Antibody substitutions against an anti-sigma factor antagonist

The target is an anti-sigma factor antagonist from unclassified Actinomycetota, possibly a single domain of it: MVMTLALAVDQTRSPTVLSVGGELDLNTAPELLEALTRLIDAGLRTVIVDLAGVGFCDSSGLSVLVRMRNRLDELGGELTMAGATPIVARVLEVSGLTEVFSIYPSVDEARAALDGPNGLDGPNGPSGLDGSAAGLPDDGRGPGTRLVE

The starting antibody Fv, numbered sequentially along each chain, is: VH: EVQLQESGPSLVKPSQTLSLTCSVTGDFRLWWFLSWIRKFPGNKLEYMGYIINIGIAFYHPSLKSRISITRDTSKNQYYLQLNSVTTEDTATYYCASDLQEVWGAGTTVTVSS VL: DIVLTQSPATLSVTPGDSVSLSCRASQSVSTFVHWYQQKSHESPRLLIKYTSELVSGIPSRFSGSGSGTDFTLSINSVETEDFGMYFCQQDYNFTYTFGGGTKLEIK

Co-folded model of the target and the binder:
């Protein structure tokens, strides 16, 4: 039997949510990489990764998350994480990745943070140009593979 | 601007350990990978391995028994150690940034008696 | 590990010609192929990432295409500064590998 992730994409609201279930390890990490790549190739630039169903994450899983965050950052987008279980949240913390990612306790909280002034970017609204911020800092995005100034 | 520079011996005897340093200047981000890549005589490239700045390293399986990639964040330095070298390890060694957009100038290492 | 086979080994052309360089993977690597140029006595230089994304500062005469196992680097109207070695590289899995290279030389 081949172990696989449970992957689900919710595009009924912006931003898109990718829900992940199972164990993120050497055998399953490529499935996450493929799913995020398909979203990027489809033009999506802001993605919430829902980790509520992830019971284990090793260095292979961390590598995919970092790689895809760096790629989205280079494209002017953002990868946000939500719903990490206590064990996975601890892995993210001790690995130093809480300094890299925007991480929320739940998808609802991630949406609320991203729907502040930026939620006015609907078809009829300005693209967040008036500067009213929900407090989610853009400065949490590092240049992935770019040369730094 | 980020800059990378390799340093270390240019001549190493067989069976010894090759130790190289990649010195980083500029604003190298905490989450970036640093890679070690070598070019053999005959223009063949080998991806030896890489390290995420949090200390997790990944190695090519053919080298896994004798390679180590480490770092010292206080010095902005990354290290390659290759044990039990042979003449087949003669190459130009490069360090490179995440997705290899920034490369060092390379350092040529000859393994001979 | 994933073997990348580049063809041809050598390609002799006249400036102004348009060329295509092939990279074939031993198994699917999705779109995770990157292209490098290396001139004599220089470090490699990234041209294309993720199959088709042109790196900032690289001339638009370079382009990439493909997916799965077959990938192509195209150079429209080769310039004299384009001669040198070209390598493909994959990072689909955790064992990153290079192709054997294609030498682009003046006819």
């Amino acid at each position: 039997m081949v172990m696989t992730l449970a992957l689900a994409v919710d595009q009924t609201r912006s931003p898109t949510v990718l829900s992940v279930g199972g164990e993120l390890d050497l055998n399953t990490a490529p499935e996450l990489l493929e799913a995020l790549t398909r979203l990027i190739d489809a033009g999506l630039r802001t993605v919430i990764v829902d980790l509520a169903g992830v019971g284990f994450c090793d260095s292979s899983g961390l590598s995919v998350l970092v790689r895809m965050r760096n790629r989205l950052d280079e494209l002017g987008g953002e990868l946000t994480m939500a719903g990490a279980t206590p064990i996975v949240a601890r892995v993210l913390e001790v690995s130093g990745l809480t300094e890299v990612f925007s991480i929320y306790p739940s998808v609802d909280e991630a949406r609320a943070a991203l729907d502040g002034p930026n939620g006015l970017d609907g078809p009829n609204g300005p693209s967040g140009l008036d500067g009213s911020a929900a407090g989610l800092p853009d400065d949490g995005r590092g240049p992935g593979t770019r040369l730094v100034e | 601007e980020v800059q990378l520079q390799e340093s270390g011996p240019s001549l190493v005897k067989p069976s010894q350990t090759l130790s190289l340093t990649c010195s980083v200047t500029g604003d190298f981000r905490l989450w970036w990978f640093l890679s070690w890549i070598r070019k053999f005589p005959g223009n063949k490239l080998e991806y030896m391995g890489y390290i995420i700045n949090i200390g997790i390293a990944f190695y090519h399986p053919s080298l896994k028994s004798r390679i180590s990639i480490t770092r010292d964040t206080s010095k902005n330095q990354y290290y390659l150690q290759l044990n039990s070298v042979t003449t087949e390890d003669t190459a130009t060694y490069y360090c490179a940034s995440d997705l290899q957009e920034v490369w060092g100038a390379g350092t040529t290492v000859t393994v001979s008696s | 590990d994933i073997v990348l086979t580049q063809s041809p080994a050598t390609l002799s052309v006249t400036p102004g010609d348009s060329v295509s360089l092939s990279c074939r993977a031993s198994q699917s690597v999705s779109t995770f192929v990157h292209w490098y140029q290396q001139k004599s006595h220089e470090s490699p230089r990234l041209l294309i990432k993720y199959t088709s994304e042109l790196v900032s500062g690289i001339p638009s005469r370079f382009s990439g295409s493909g997916s799965g196992t077959d990938f192509t680097l195209s150079i429209n109207s080769v310039e004299t500064e384009d001669f040198g070695m070209y390598f493909c590289q994959q990072d689909y899995n955790f064992t990153y590998t290079f192709g054997g290279g294609t030498k682009l030389e003046i006819k």

All the structures and binding effects described here are predicted by computation, and none is measured.

The first mutant combines heavy-chain W31->N, I52->L and F58->I. It is far less likely to bind, by the model. In the starting design, our reference, W31 in CDR-H1 rests on target V100, while in CDR-H2, I52 meets target S63 and F58 covers target S59 and S63. Losing aromatic surface may be costly, but the mutant cannot be placed reliably, and we cannot blame any one substitution.

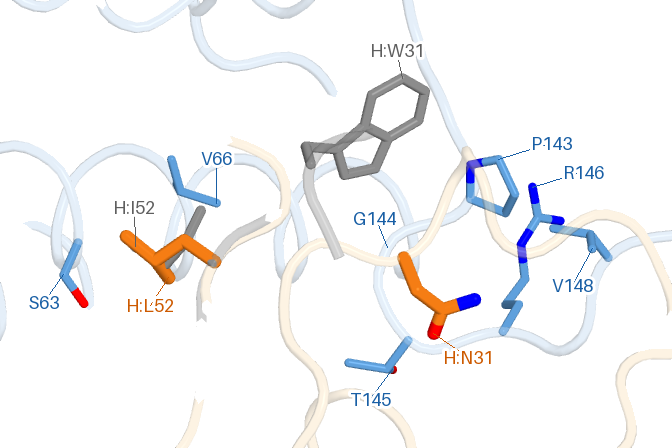
Heavy-chain W31->N and I52->L are laid onto the earlier pose near target S63, V66 and T145, with old side chains gray, new ones orange and target residues blue. The close-ups each come from a single predicted structure, whose polar contacts are dashed; some don't hold up in repeat predictions, and the text doesn't count them.

Light-chain N93->S, in CDR-L3, leaves predicted binding about the same. The asparagine only grazes target R67 and the serine has no lasting contact, so little seems at stake. We keep the reference.

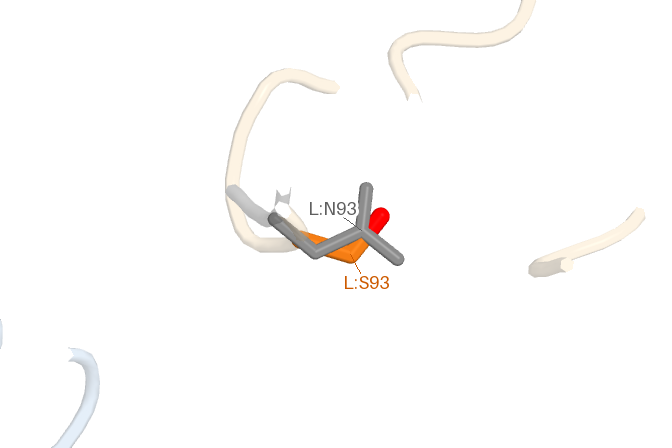
Light-chain N93->S is shown with no target residue near enough to draw.

With heavy-chain E101->R, in CDR-H3, the ranking is essentially unchanged. The glutamate sits near the like charge of target E74, and arginine turns that into a salt bridge. Some packing is gained elsewhere, while light-chain Y92 stops packing against target E34. An attractive charge pair need not improve the whole design, and E101 stays.

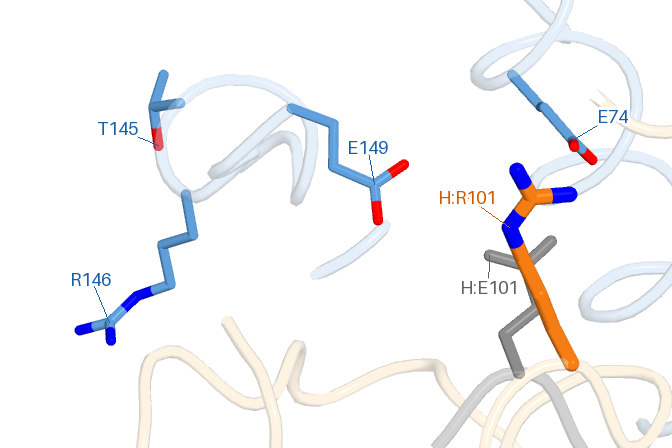
Heavy-chain E101->R appears with target E74, T145, R146 and E149.

Light-chain K49->I brings a predicted loss. This framework lysine forms a salt bridge with target E74, whereas isoleucine makes no steady contact, and the pose shifts. The bridge probably helps position the antibody, so even a residue outside the CDRs can matter.

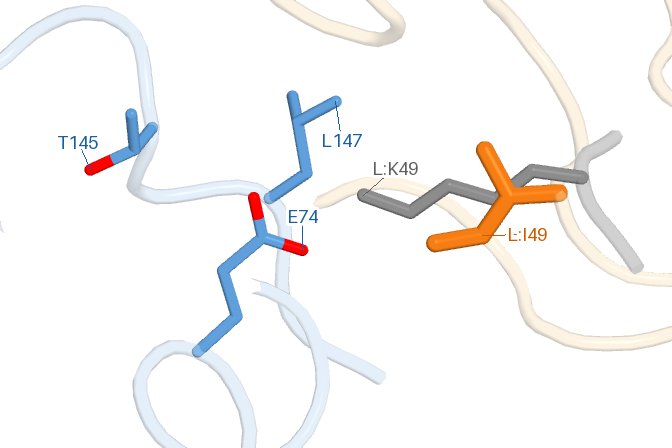
Light-chain K49->I appears with target E74, T145 and L147.

Heavy-chain W32->I, in CDR-H1, ranks far lower. The tryptophan has no consistent hold on the target, yet the mutant yields no trustworthy pose. Contacts do not explain this, though the β-branched isoleucine might disturb the loop. The reference stands.

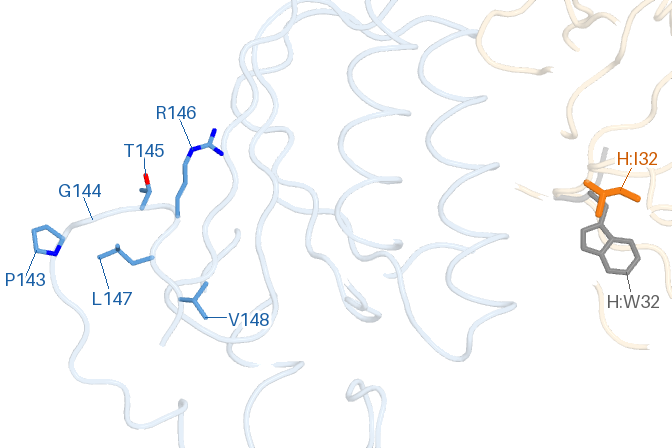
Heavy-chain W32->I is shown beside target residues P143 through V148.

Together, heavy-chain G26->H, I52->E and D98->P make no appreciable difference to predicted binding. Position 26 stays off the target. E52 merely brushes target S59 and S63, where isoleucine packs against S63, and proline in CDR-H3 gives up the hydrogen bond from D98 to target N70. The pose moves, and heavy-chain E101 is no longer close to target E74. Effects may cancel here, and we keep none of the three.

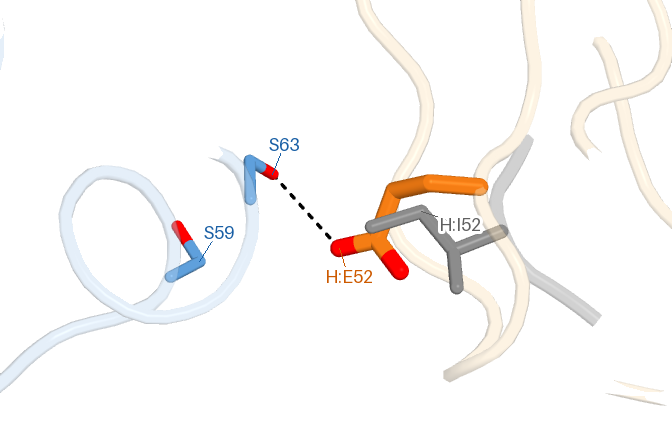
Heavy-chain I52->E is shown with target S59 and S63.

The mutant with light-chain Y92->L, in CDR-L3, is predicted to bind more tightly. Tyrosine packs against target E34 and hydrogen-bonds to it. Leucine gives up that bond but lies against both P30 and E34 on the target helix. Its compact nonpolar side chain plausibly fits the proline ring and the glutamate's carbon stem better. Light-chain S30 and F94 and heavy-chain F58 also gain packing. This becomes the reference.

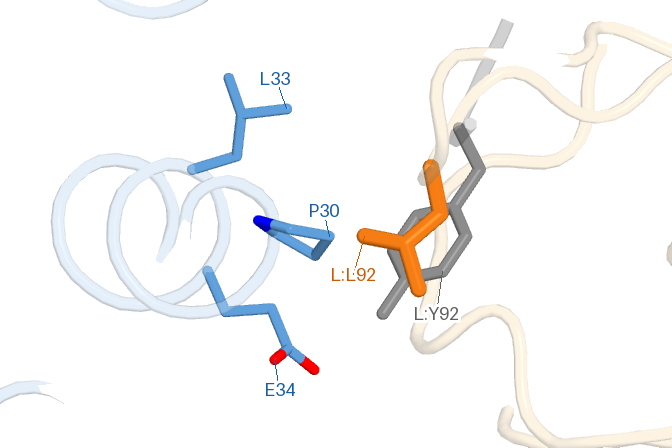
Light-chain Y92->L appears with target P30, L33 and E34.

Light-chain Y50->D, in CDR-L2, ranks lower. The tyrosine ring lies against target R71, but aspartate hardly reaches it. The pose shifts, bringing light-chain K49 close to that same positive charge. Apparently a broad aromatic surface serves this arginine better than a short acid, and Y50 stays.

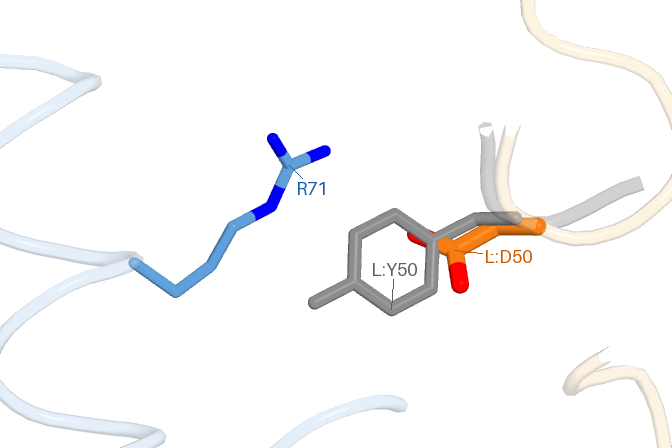
Light-chain Y50->D is shown with target R71.

For light-chain T95->P, in CDR-L3, we see a predicted gain. Neither residue makes steady contact with the target, so the effect is probably indirect, perhaps through proline restricting the loop's shape. Its neighbour F94 lets go of target L26, A29 and S60. Meanwhile, heavy-chain W31 gains packing on target R69 and a hydrogen bond to N70, and light-chain F32 meets target R67. The reference now carries L92 and P95.

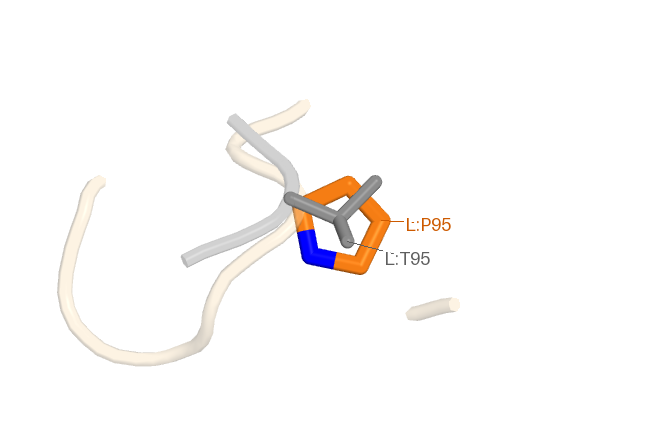
Light-chain T95->P is shown with no target residue within drawing distance.

Combining heavy-chain F33->V and L99->V with light-chain S30->N gives a design that is predicted to bind more weakly. F33, in CDR-H1, covers target V66 and R67, whereas valine only skims N70. Position 99 stays off the target, and N30, in CDR-L1, packs against target E34 as serine does. The pose shifts, and heavy-chain W31 loses packing on target R69 and N70. The missing ring is the natural suspect, although this mutant does not isolate it.

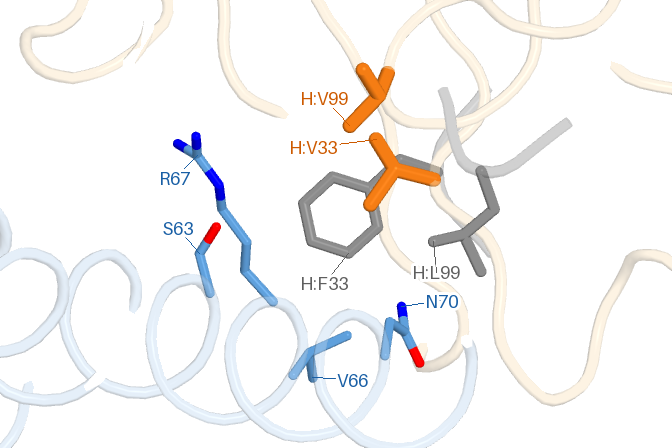
Heavy-chain F33->V and L99->V are shown with target S63, V66, R67 and N70.

Heavy-chain W31->Q with light-chain E53->A and D91->Q produces a large predicted loss. In the reference, W31 spans target R69, N70 and V100, E53 in CDR-L2 forms a salt bridge with target R71, and D91 in CDR-L3 holds target R67 by a salt bridge and a backbone hydrogen bond. The mutant removes the ring and both charges, and no dependable pose emerges. We cannot divide the damage among them.

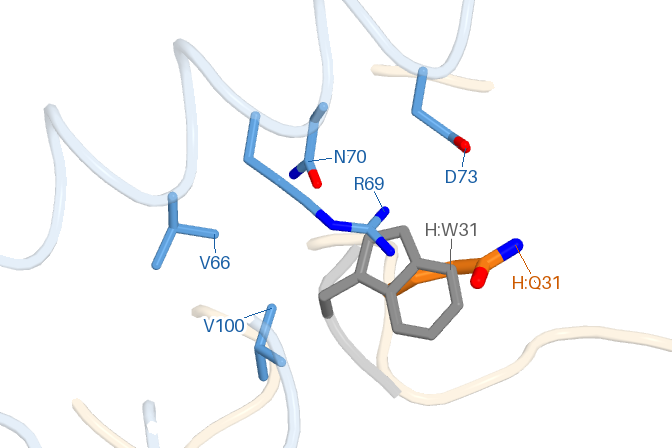
Heavy-chain W31->Q is laid onto the earlier pose near target V66, R69, N70, D73 and V100.

Heavy-chain I54->S, in CDR-H2, is less likely to bind, by the model. Isoleucine packs against target L97, and serine touches both S95 and L97. But a small polar side chain presumably buries less of that leucine, and heavy-chain W31 and I52 lose interactions with target N70 and S63, respectively. Touching more residues is not enough, and I54 stays.

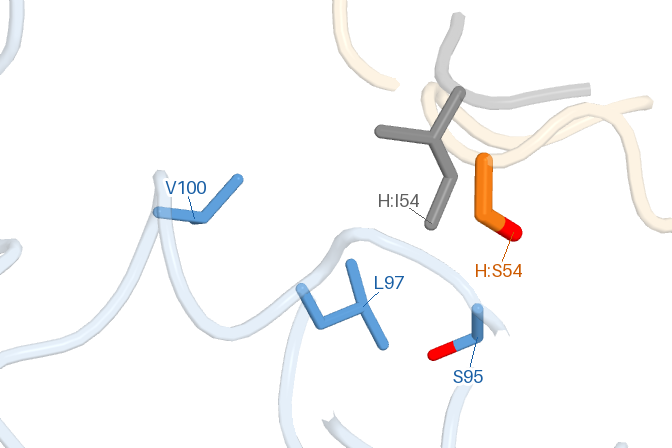
Heavy-chain I54->S appears with target S95, L97 and V100.

A large predicted loss follows from heavy-chain I52->N. Isoleucine packs against target S63 and V66, while asparagine offers a hydrogen bond to S63 instead. Heavy-chain Y50 and F58 both lose their hold on that serine. The new bond seems a poor trade for the packing and the neighbouring contacts. Polarity alone may not explain it, since E52 is tolerated alongside other substitutions in an earlier background.

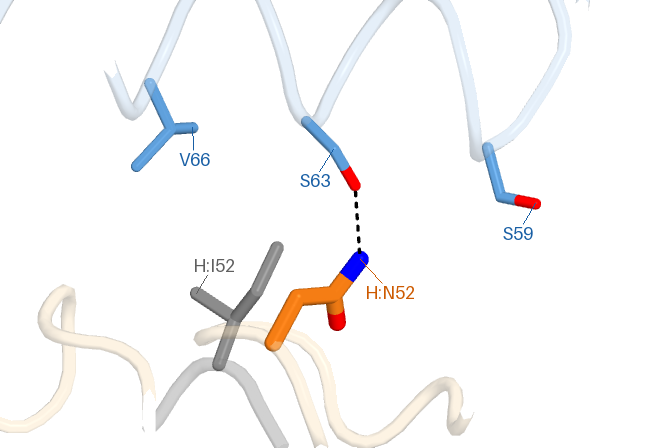
Heavy-chain I52->N is shown with target S59, S63 and V66.

The mutant carrying heavy-chain W32->Q, I52->L and Q100->L ranks higher. Leucine at 52 keeps the nonpolar contact with target V66, though not the packing on S63. W32 only grazes target N70, and neither Q32 nor either CDR-H3 residue at 100 engages the target steadily. Light-chain F94 regains target L26, while some contacts of heavy-chain W31 and light-chain F32 disappear. The contacts give no clear reason for the gain, and all three substitutions enter the reference together. Notice that position 32 need not be tryptophan here, and that L52, also present in our first mutant, can belong to an improved design.

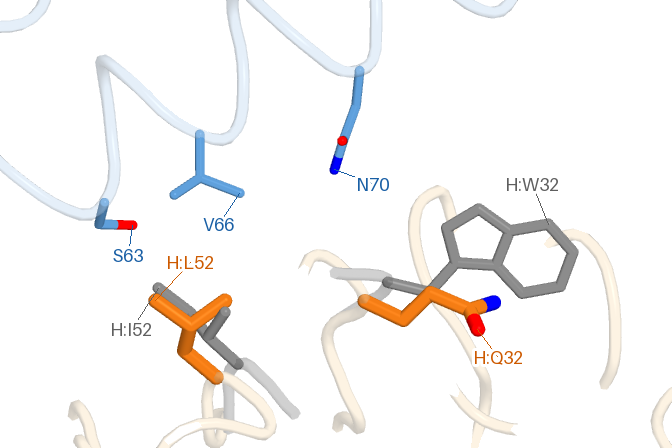
Heavy-chain I52->L and W32->Q appear with target S63, V66 and N70.

Heavy-chain I56->L, in CDR-H2, has about the same predicted binding. Leucine packs against target S59 and L62, which isoleucine only brushes, and heavy-chain W31 picks up target T145. The closer fit brings no clear benefit, so we retain I56.

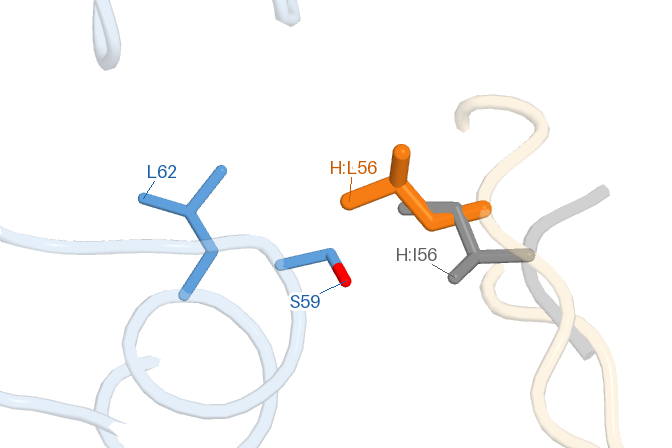
Heavy-chain I56->L is shown with target S59 and L62.

Light-chain Y96->F, in CDR-L3, is neutral in the model. Removing the hydroxyl removes a hydrogen bond to target R67 and leaves only a glancing contact. That bond seems dispensable, perhaps because light-chain D91 already pairs with the arginine. The reference is unchanged.

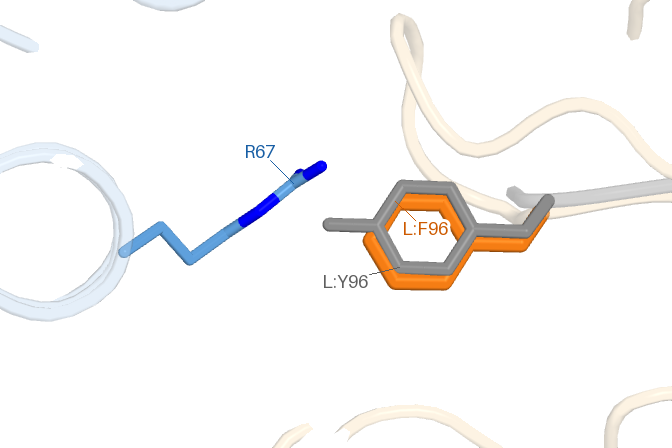
Light-chain Y96->F is shown with target R67.

The best design overall carries light-chain Y92->L and T95->P with heavy-chain W32->Q, I52->L and Q100->L. It ranks far higher than the start, and its predicted interface is confident.

Its sequence is: VH: EVQLQESGPSLVKPSQTLSLTCSVTGDFRLWQFLSWIRKFPGNKLEYMGYILNIGIAFYHPSLKSRISITRDTSKNQYYLQLNSVTTEDTATYYCASDLLEVWGAGTTVTVSS VL: DIVLTQSPATLSVTPGDSVSLSCRASQSVSTFVHWYQQKSHESPRLLIKYTSELVSGIPSRFSGSGSGTDFTLSINSVETEDFGMYFCQQDLNFPYTFGGGTKLEIK

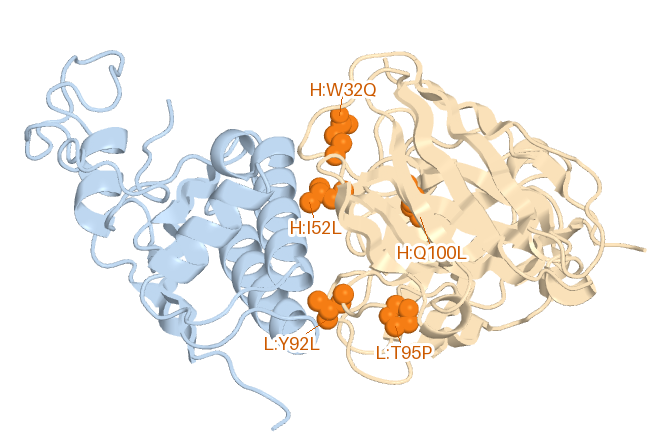
The whole final complex has the target in pale blue, the binder in pale orange and the side chains that differ from the start as orange spheres.

So what does this target want? The predictions favor nonpolar coverage of its helices, combined with well-placed charges. On the heavy chain, that means aromatic W31 over target R69, N70 and V100, F33 over V66 and R67, and F58 over S59, S60 and S63, although these rings are only ever replaced alongside other substitutions. Aliphatic side chains suit heavy-chain 52, against target V66, and 54, against target L97. Heavy-chain Y50 adds a hydrogen bond to target S63.

On the light chain, the predictions favor leucine at 92 against target P30, L33 and E34, proline at 95, an aromatic ring at 50 against target R71, and lysine at 49 opposite target E74. Light-chain F32 covers target L33 and T37, and F94 meets L26. The acids at light-chain 53 and 91 pair with target R71 and R67 and look worth keeping, though neither is tested alone.

The model argues against isoleucine at heavy-chain 32, asparagine at 52 and serine at 54, and against giving up the charge at light-chain 49 or the ring at 50. Above all, avoid judging a substitution by its new bond alone: in these predictions an added salt bridge changes little, and an added hydrogen bond can accompany a large loss.